# A nanobody against Roseimaritima HPr

The starting design was a 113-residue nanobody modelled against the phosphocarrier protein HPr from Roseimaritima.

Target sequence: MSTTPLCFTVIVRNPKGLHLRAINTLVEAAGQFEATILLQKDSEQADCASVFSLMTLGAEQGTELTVTVDGVDAALAAAAIQQLFEDGFYELEEA

Starting nanobody: QVQLQESGGGLVQAGGSLRLSCAASGNTFLARAMGWYRQAPGKEREFVAAITARSSAFYADSVKGRFTISRDNAKNTVYLQMNSLKPEDTAVYYCASILGGYWGQGTQVTVSS

Computed backbone of the complex, before any changes:
């Protein structure tokens, strides 16, 4: 089995950014997977298992984040996370 | 609920190609992020490829450069183009809804040497 972490870039597309509702959506999705999912904004890093950790990022619309996914289901988790960012956490119709 | 139906499996010689299809129907919101898995006899099911609704693709190392996942959103269908097939690619291939946890029935791919 591969243990190589996946690393890719996402962009916050929703107008309100990574606010509490978006964070809750992200944490719930991340919890479906065994992989560890980390977001990095510049020098700050947050664990997608923790609402508190994610709140500290303050990522606004347009922010580019680096995602690192490590675990037996990393590619599966990566696809799910990429999909959430693509959908702007289901908030793009509001803009 | 979403229903997933695979097709396109069969017998092919090593070095050949096959294209698998997975049609989604029902609640297609659950079929936005889709993937392919495979299970060979006596082995655990393993990830092959995944694709998002906007066509960002992720691959297992064992198939990179040989397999291509794609989709046609108008038809709610995901494809797996399998080139340069090897006997070790022999398996039942399953289509899956990544976020919804739904699976197809599987389609057999057999690669003869």
């Amino acid at each position: 089995m591969s243990t190589t972490p996946l690393c890719f870039t996402v962009i916050v597309r929703n107008p309100k950014g990574l606010h509490l509702r978006a964070i809750n959506t992200l944490v719930e999705a991340a919890g479906q997977f065994e992989a560890t999912i980390l977001l990095q904004k510049d020098s700050e890093q947050a664990d997608c298992a923790s609402v508190f950790s994610l709140m500290t990022l303050g990522a606004e619309q347009g922010t580019e984040l680096t995602v690192t996914v490590d675990g037996v289901d990393a590619a599966l988790a990566a696809a799910a996370i990429q999909q959430l960012f693509e959908d702007g956490f289901y908030e793009l119709e509001e803009a | 609920q979403v229903q997933l139906q695979e097709s396109g499996g069969g017998l092919v010689q090593a070095g050949g190609s096959l294209r698998l299809s997975c049609a989604a129907s029902g609640n297609t919101f659950l079929a936005r992020a889709m993937g392919w898995y495979r299970q060979a006899p006596g082995k655990e099911r393993e990830f092959v490829a995944a694709i998002t609704a906007r066509s960002s693709a992720f691959y297992a190392d064992s198939v990179k450069g040989r397999f291509t996942i794609s989709r046609d959103n108008a038809k709610n269908t995901v494809y797996l183009q399998m080139n340069s097939l090897k006997p070790e690619d022999t398996a039942v291939y399953y289509c899956a809804s990544i976020l919804g946890g739904y699976w197809g029935q599987g389609t057999q791919v057999t690669v003869s040497s």

All structures and changes in binding described here were computed, not measured. Residues are numbered sequentially along each chain, without an antibody numbering scheme.

The nanobody sat on a helical face of HPr that runs from a nonpolar patch (Ala75, Leu76, Ala78, Ala79 and Ala80) to a polar stretch (Gln82, Gln83, Glu86 and Asp87). Its CDR2 loop spanned both regions. CDR3 and the framework residue Phe47 met the nonpolar patch, while CDR1 reached the polar stretch and the target's Tyr90.

## Trial 1: Ala33Trp/Thr52Lys/Phe58Trp

In CDR1, Ala33 rested against the target's Gln83. In CDR2, Thr52 hydrogen-bonded to HPr's Glu86, and Phe58 covered its Phe8, Gln82 and several alanines. With all three enlarged, the nanobody was predicted to bind far more weakly. No reliable pose emerged. Crowding was a plausible cause, though no single edit could be blamed.

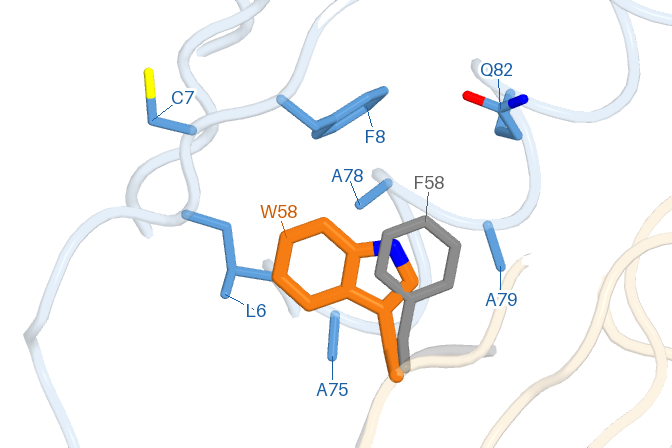
Phe58Trp is laid onto the earlier pose near target Phe8, Ala75 and Ala79, with the old side chain gray, the new one orange and target residues blue. Only one of the repeated predictions is pictured each time, with dashes for its possible hydrogen bonds; the discussion ignores those that don't recur across predictions.

## Trial 2: Ala50Val

Ala50 in CDR2 only grazed the target's Ala79. Valine was predicted to diminish binding sharply, and the nanobody could not be placed with confidence. There was probably too little room against the helix for a branched side chain.

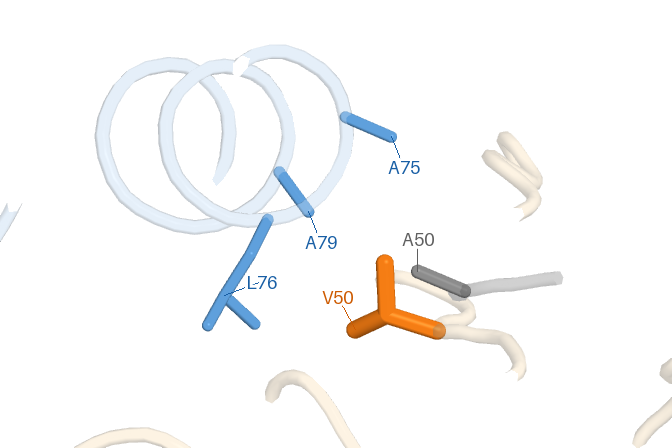
Ala50Val is shown with target Ala75, Leu76 and Ala79.

## Trial 3: Arg54Gly/Phe58Tyr/Leu99Ile

Arg54 in CDR2 made a backbone hydrogen bond to HPr's Glu86 and lay near its Arg13. Phe58 covered the alanine patch, and Leu99 in CDR3 touched target Ala80. The variant was predicted to bind much more weakly and had no dependable pose. Glycine may have loosened the loop, or either of the other side chains may have fitted poorly.

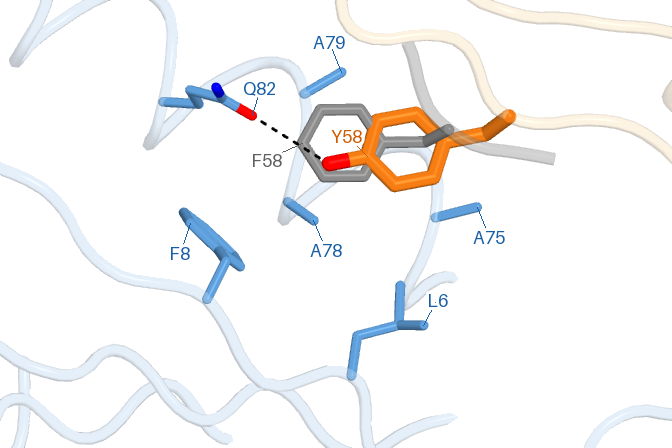
Phe58Tyr is shown with target Phe8, Ala75, Ala79 and Gln82.

## Trial 4: Arg54His/Ile98Leu/Leu99Met

Arg54 lay against the target's Glu86, while Ile98 and Leu99 in CDR3 met its Leu76 and Ala80. Together the edits were predicted to diminish binding greatly. The CDR3 replacements stayed hydrophobic, but without a trustworthy pose the contacts offered no explanation.

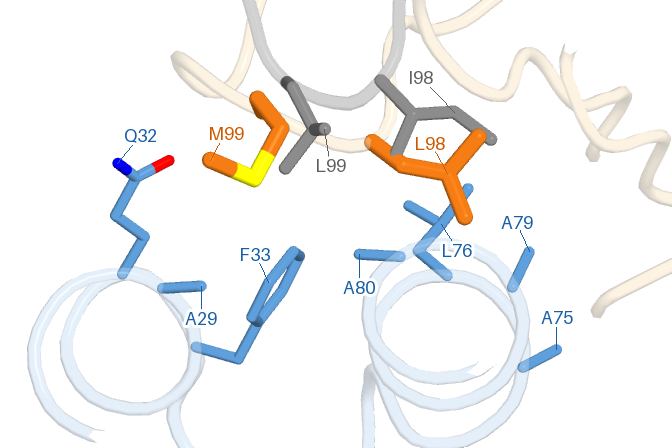
Ile98Leu and Leu99Met appear with target residues including Phe33, Leu76 and Ala80.

## Trial 5: Phe29Leu/Ala33Met/Phe58Tyr

Phe29 in CDR1 leaned on HPr's Tyr90, Ala33 on its Gln83, and Phe58 on its Phe8 and alanine patch. Predicted binding was about unchanged, so the starting sequence remained the working design.

The pose shifted, however. Met33 reached target Leu76, Ala79 and Ala80, Tyr58 settled on Ala75, Leu76 and Ala79, and Leu29 only brushed Tyr90. The binder's Leu30 took up Tyr90 and its Arg54 formed a salt bridge with Glu86, while its Phe47 and Thr52 lost contacts. Gains and losses apparently cancelled.

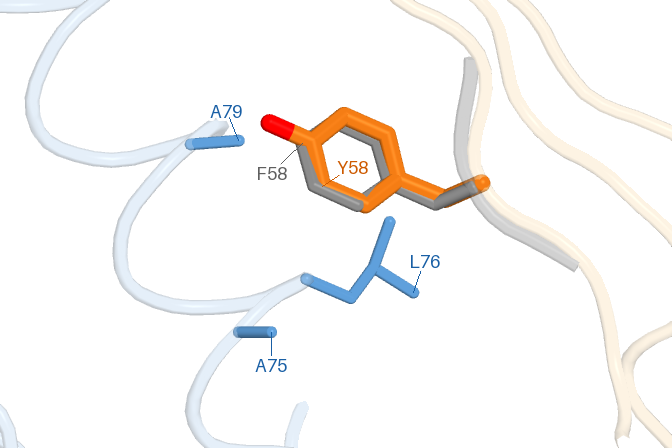
Phe58Tyr appears with target Ala75, Leu76 and Ala79, with the old binder laid onto the new pose.

## Trial 6: Ala53Glu

Ala53 in CDR2 made a backbone hydrogen bond to the target's Gln83. The glutamate variant was predicted to bind more tightly and became the working design. It kept that bond but placed a negative charge near HPr's Asp87, which would ordinarily be unfavorable. The contacts did not explain the gain.

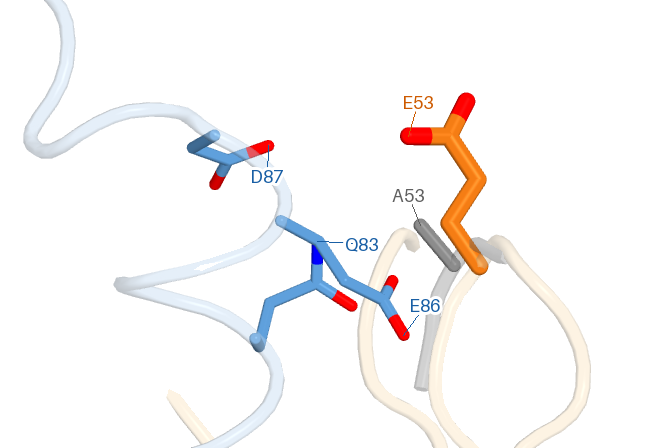
Ala53Glu is shown with target Gln83, Glu86 and Asp87.

## Trial 7: Arg32Tyr/Phe58Leu/Tyr59Ile

Arg32 in CDR1 formed a salt bridge with the target's Asp87. Phe58 covered the alanine patch, and its neighbor Tyr59 skimmed target Ala75. This combination was predicted to bind far more weakly than the working design, and its placement was uncertain. Losing both the charge pair and the ring at position 58 may have weakened the two ends of the interface at once.

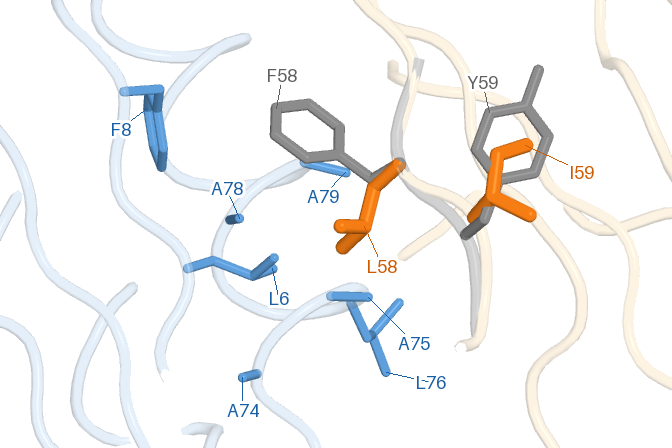
Phe58Leu and Tyr59Ile are laid onto the earlier pose near target Phe8, Ala75 and Ala79.

## Trial 8: Phe58Val

Phe58 spanned HPr's Phe8, Ala75, Ala78, Ala79 and Gln82. Valine alone was predicted to diminish binding severely, leaving no convincing pose. Exposed alanines make a shallow nonpolar surface that suits a broad ring, and valine was probably too short to cover it and reach Phe8 on the adjacent strand.

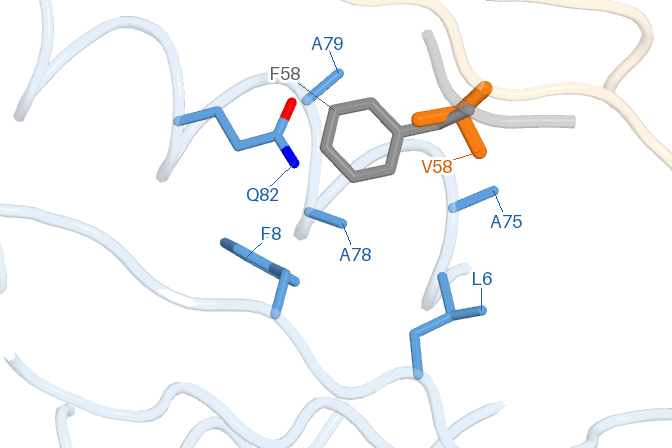
Phe58Val is shown with target Phe8, Ala75, Ala78, Ala79 and Gln82.

## Trial 9: Ser55Gly

Ser55 in CDR2 had no lasting contact with HPr. Glycine left predicted binding much the same, and the working design kept serine. The new residue made no steady contact either, suggesting that the serine side chain contributed little.

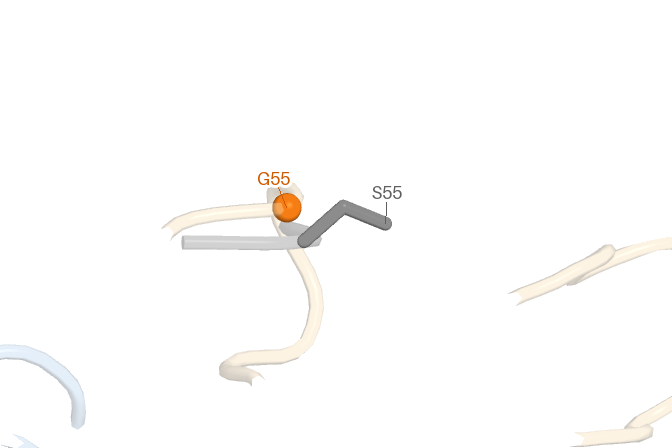
Ser55Gly is shown with no target residue close enough to draw.

## Trial 10: Arg32Lys

Arg32 paired with the target's Asp87. The lysine variant was predicted to bind about as tightly and was not adopted. Lys32 preserved the salt bridge and lay against target Gln83 and Asp87, while the binder's Ile98 gained contact with Ala80. Either positive side chain seemed able to serve here.

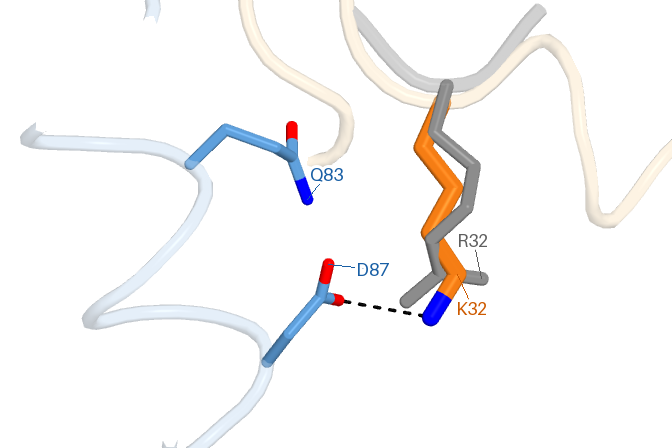
Arg32Lys is shown with target Gln83 and Asp87.

## Trial 11: Ala33Leu

Ala33 touched only Gln83 on the target. Leucine was predicted to boost binding greatly, and it joined Glu53 in the working design. Leu33 reached HPr's Ala79 and Ala80 as well as Gln83, although the binder's Leu99 lost its contacts with Ala80 and Gln83. The longer side chain probably filled space that alanine had left open, burying nonpolar surface on the helix.

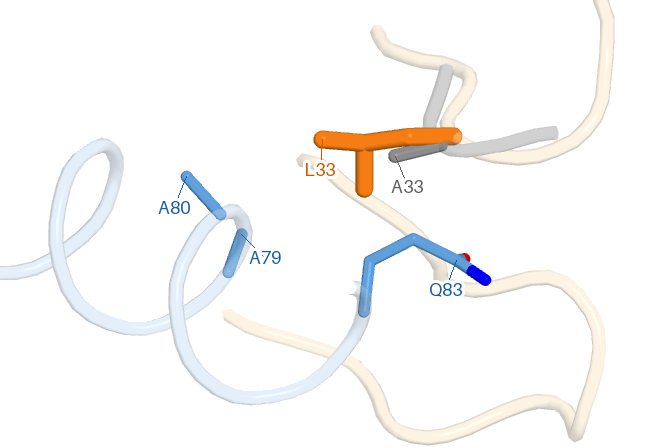
Ala33Leu is shown with target Ala79, Ala80 and Gln83.

## Trial 12: Arg54Leu/Ser55Gly/Ser56Gly

Arg54 contacted HPr's Glu86 but sat close to its positively charged Arg13. Ser55 had no steady partner, and Ser56 hydrogen-bonded to target Gln82. With this CDR2 stretch replaced, the nanobody was predicted to bind more tightly, and all three edits were carried forward.

Leu54 kept the packing and backbone hydrogen bond with Glu86, Gly55 stayed free, and Gly56 gave up the bond to Gln82. Relief of repulsion from Arg13 was a likely contributor, though this trial could not separate it from the effect of the glycines.

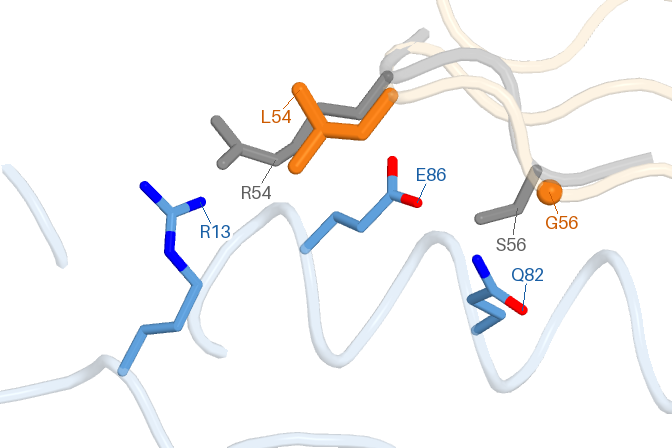
Arg54Leu and Ser56Gly appear with target Arg13, Gln82 and Glu86.

## Trial 13: Glu53Phe

Glu53 now made backbone hydrogen bonds to the target's Gln83 and Glu86, still near its Asp87. Phenylalanine made little difference to predicted binding, so glutamate stayed. Both bonds survived, as backbone interactions often can when a side chain changes. Removing the charge brought no evident benefit, suggesting that any repulsion from Asp87 was mild or offset.

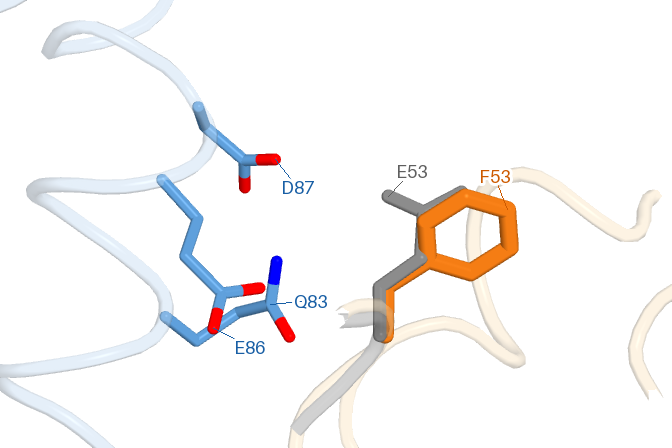
Glu53Phe is shown with target Gln83, Glu86 and Asp87.

## Trial 14: Thr52Tyr

Thr52 nestled among HPr's Ala79, Gln82, Gln83 and Glu86, hydrogen-bonding to the last. Tyrosine was predicted to diminish binding drastically, and no credible pose was found. Although it also carries a hydroxyl, its ring was probably too large for a site so close to the helix.

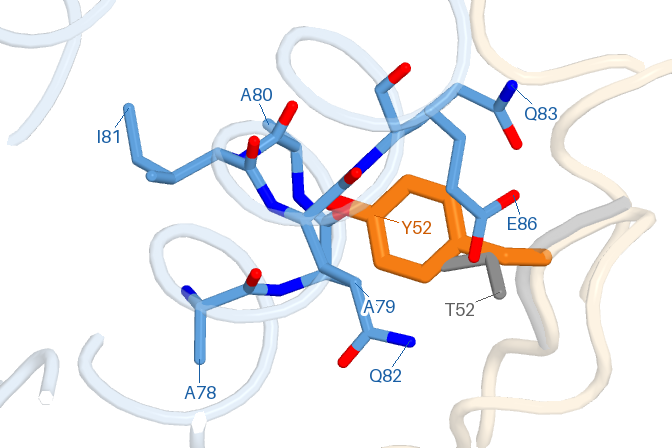
Thr52Tyr is laid onto the earlier pose near target Ala79, Gln82, Gln83 and Glu86.

## Trial 15: Leu54Lys

Leu54 rested on the target's Glu86 and made a backbone hydrogen bond to it. With lysine, the nanobody was predicted to bind more weakly, so leucine was retained. Lys54 kept both interactions but returned a positive charge to the vicinity of HPr's Arg13. This single edit supported the inference that repulsion mattered here, despite the acidic Glu86 close by.

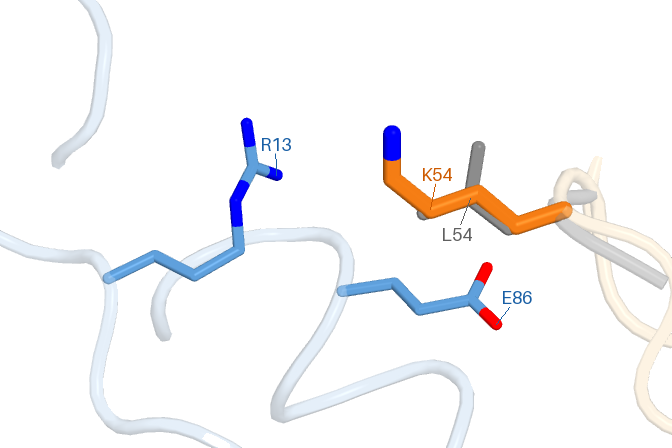
Leu54Lys is shown with target Arg13 and Glu86.

## Trial 16: Leu33Met/Thr52His/Glu53Tyr

Leu33 covered HPr's Ala79, Ala80 and Gln83, while Thr52 and Glu53 both engaged its Gln83 and Glu86. The edits were predicted to diminish binding greatly and gave no reliable pose. Histidine at position 52 was a reasonable suspect, given the result with tyrosine there, but its effect was not isolated.

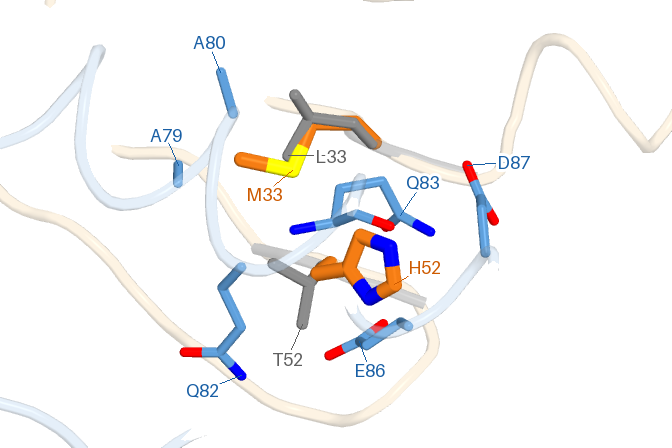
Thr52His and Leu33Met are laid onto the earlier pose near target Ala79, Ala80, Gln83 and Glu86.

## Trial 17: Leu33Phe/Gly55Leu/Phe58Thr

Leu33 and Phe58 lay on neighboring parts of the target's alanine patch, and Gly55 had no steady contact. The variant was predicted to bind far more weakly, leaving the working design unchanged. Its position on HPr was unresolved. Threonine probably shared valine's lack of reach at position 58, though the added bulk at 33 or 55 may also have hurt.

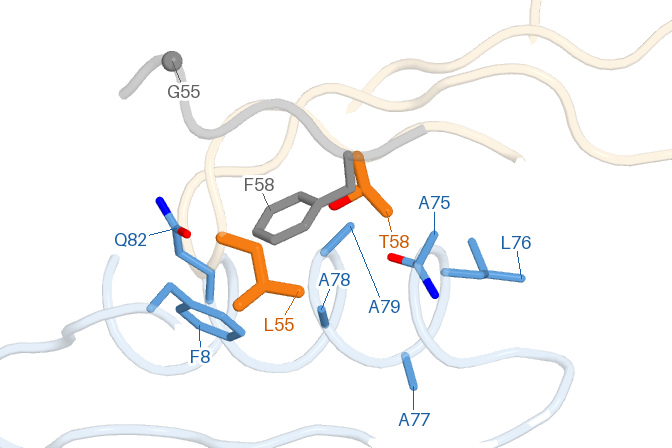
Phe58Thr and Gly55Leu are laid onto the earlier pose near target Phe8, Ala75, Ala79 and Gln82.

## The final design: Ala33Leu/Ala53Glu/Arg54Leu/Ser55Gly/Ser56Gly

The best design overall combined the edits of trials 6, 11 and 12. It was predicted to bind far more tightly than the starting nanobody, and its interface was modelled with confidence.

Final sequence: QVQLQESGGGLVQAGGSLRLSCAASGNTFLARLMGWYRQAPGKEREFVAAITELGGAFYADSVKGRFTISRDNAKNTVYLQMNSLKPEDTAVYYCASILGGYWGQGTQVTVSS

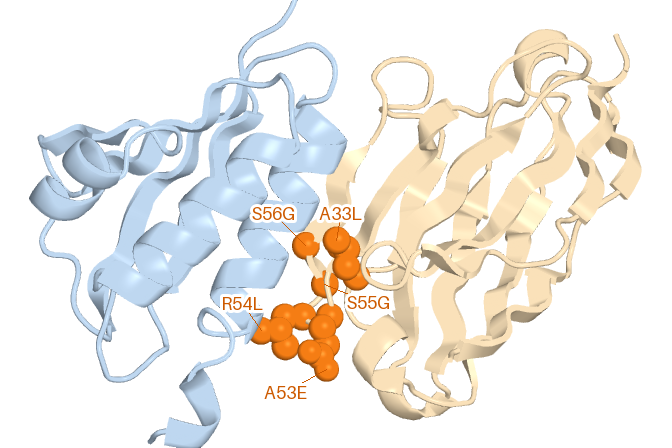
The final complex is shown with the target pale blue, the binder pale orange and the side chains that differ from the start as orange spheres.

## What this target wants from a binder

Over HPr's alanine patch, the predictions favored hydrophobic side chains with enough reach: leucine at binder position 33 and phenylalanine at 58, flanked by Phe47 and Ile98. Tyrosine at 58 was tolerated in only one combination, with a shifted pose.

Along the polar stretch, they favored a compact threonine at 52 bonded to target Glu86, together with backbone hydrogen bonds from 53 and 54. Glutamate at 53 outperformed alanine, but phenylalanine later did about as well, so the charge did not appear essential. Arginine or lysine at 32 could pair with target Asp87, whereas neutral leucine suited 54. Glycines were accommodated at 55 and 56, with no benefit shown for either alone.

The predictions argued against enlarging the binder's Ala50 or Thr52, replacing its Phe58 with a short side chain, or putting a positive charge at 54 beside the target's Arg13.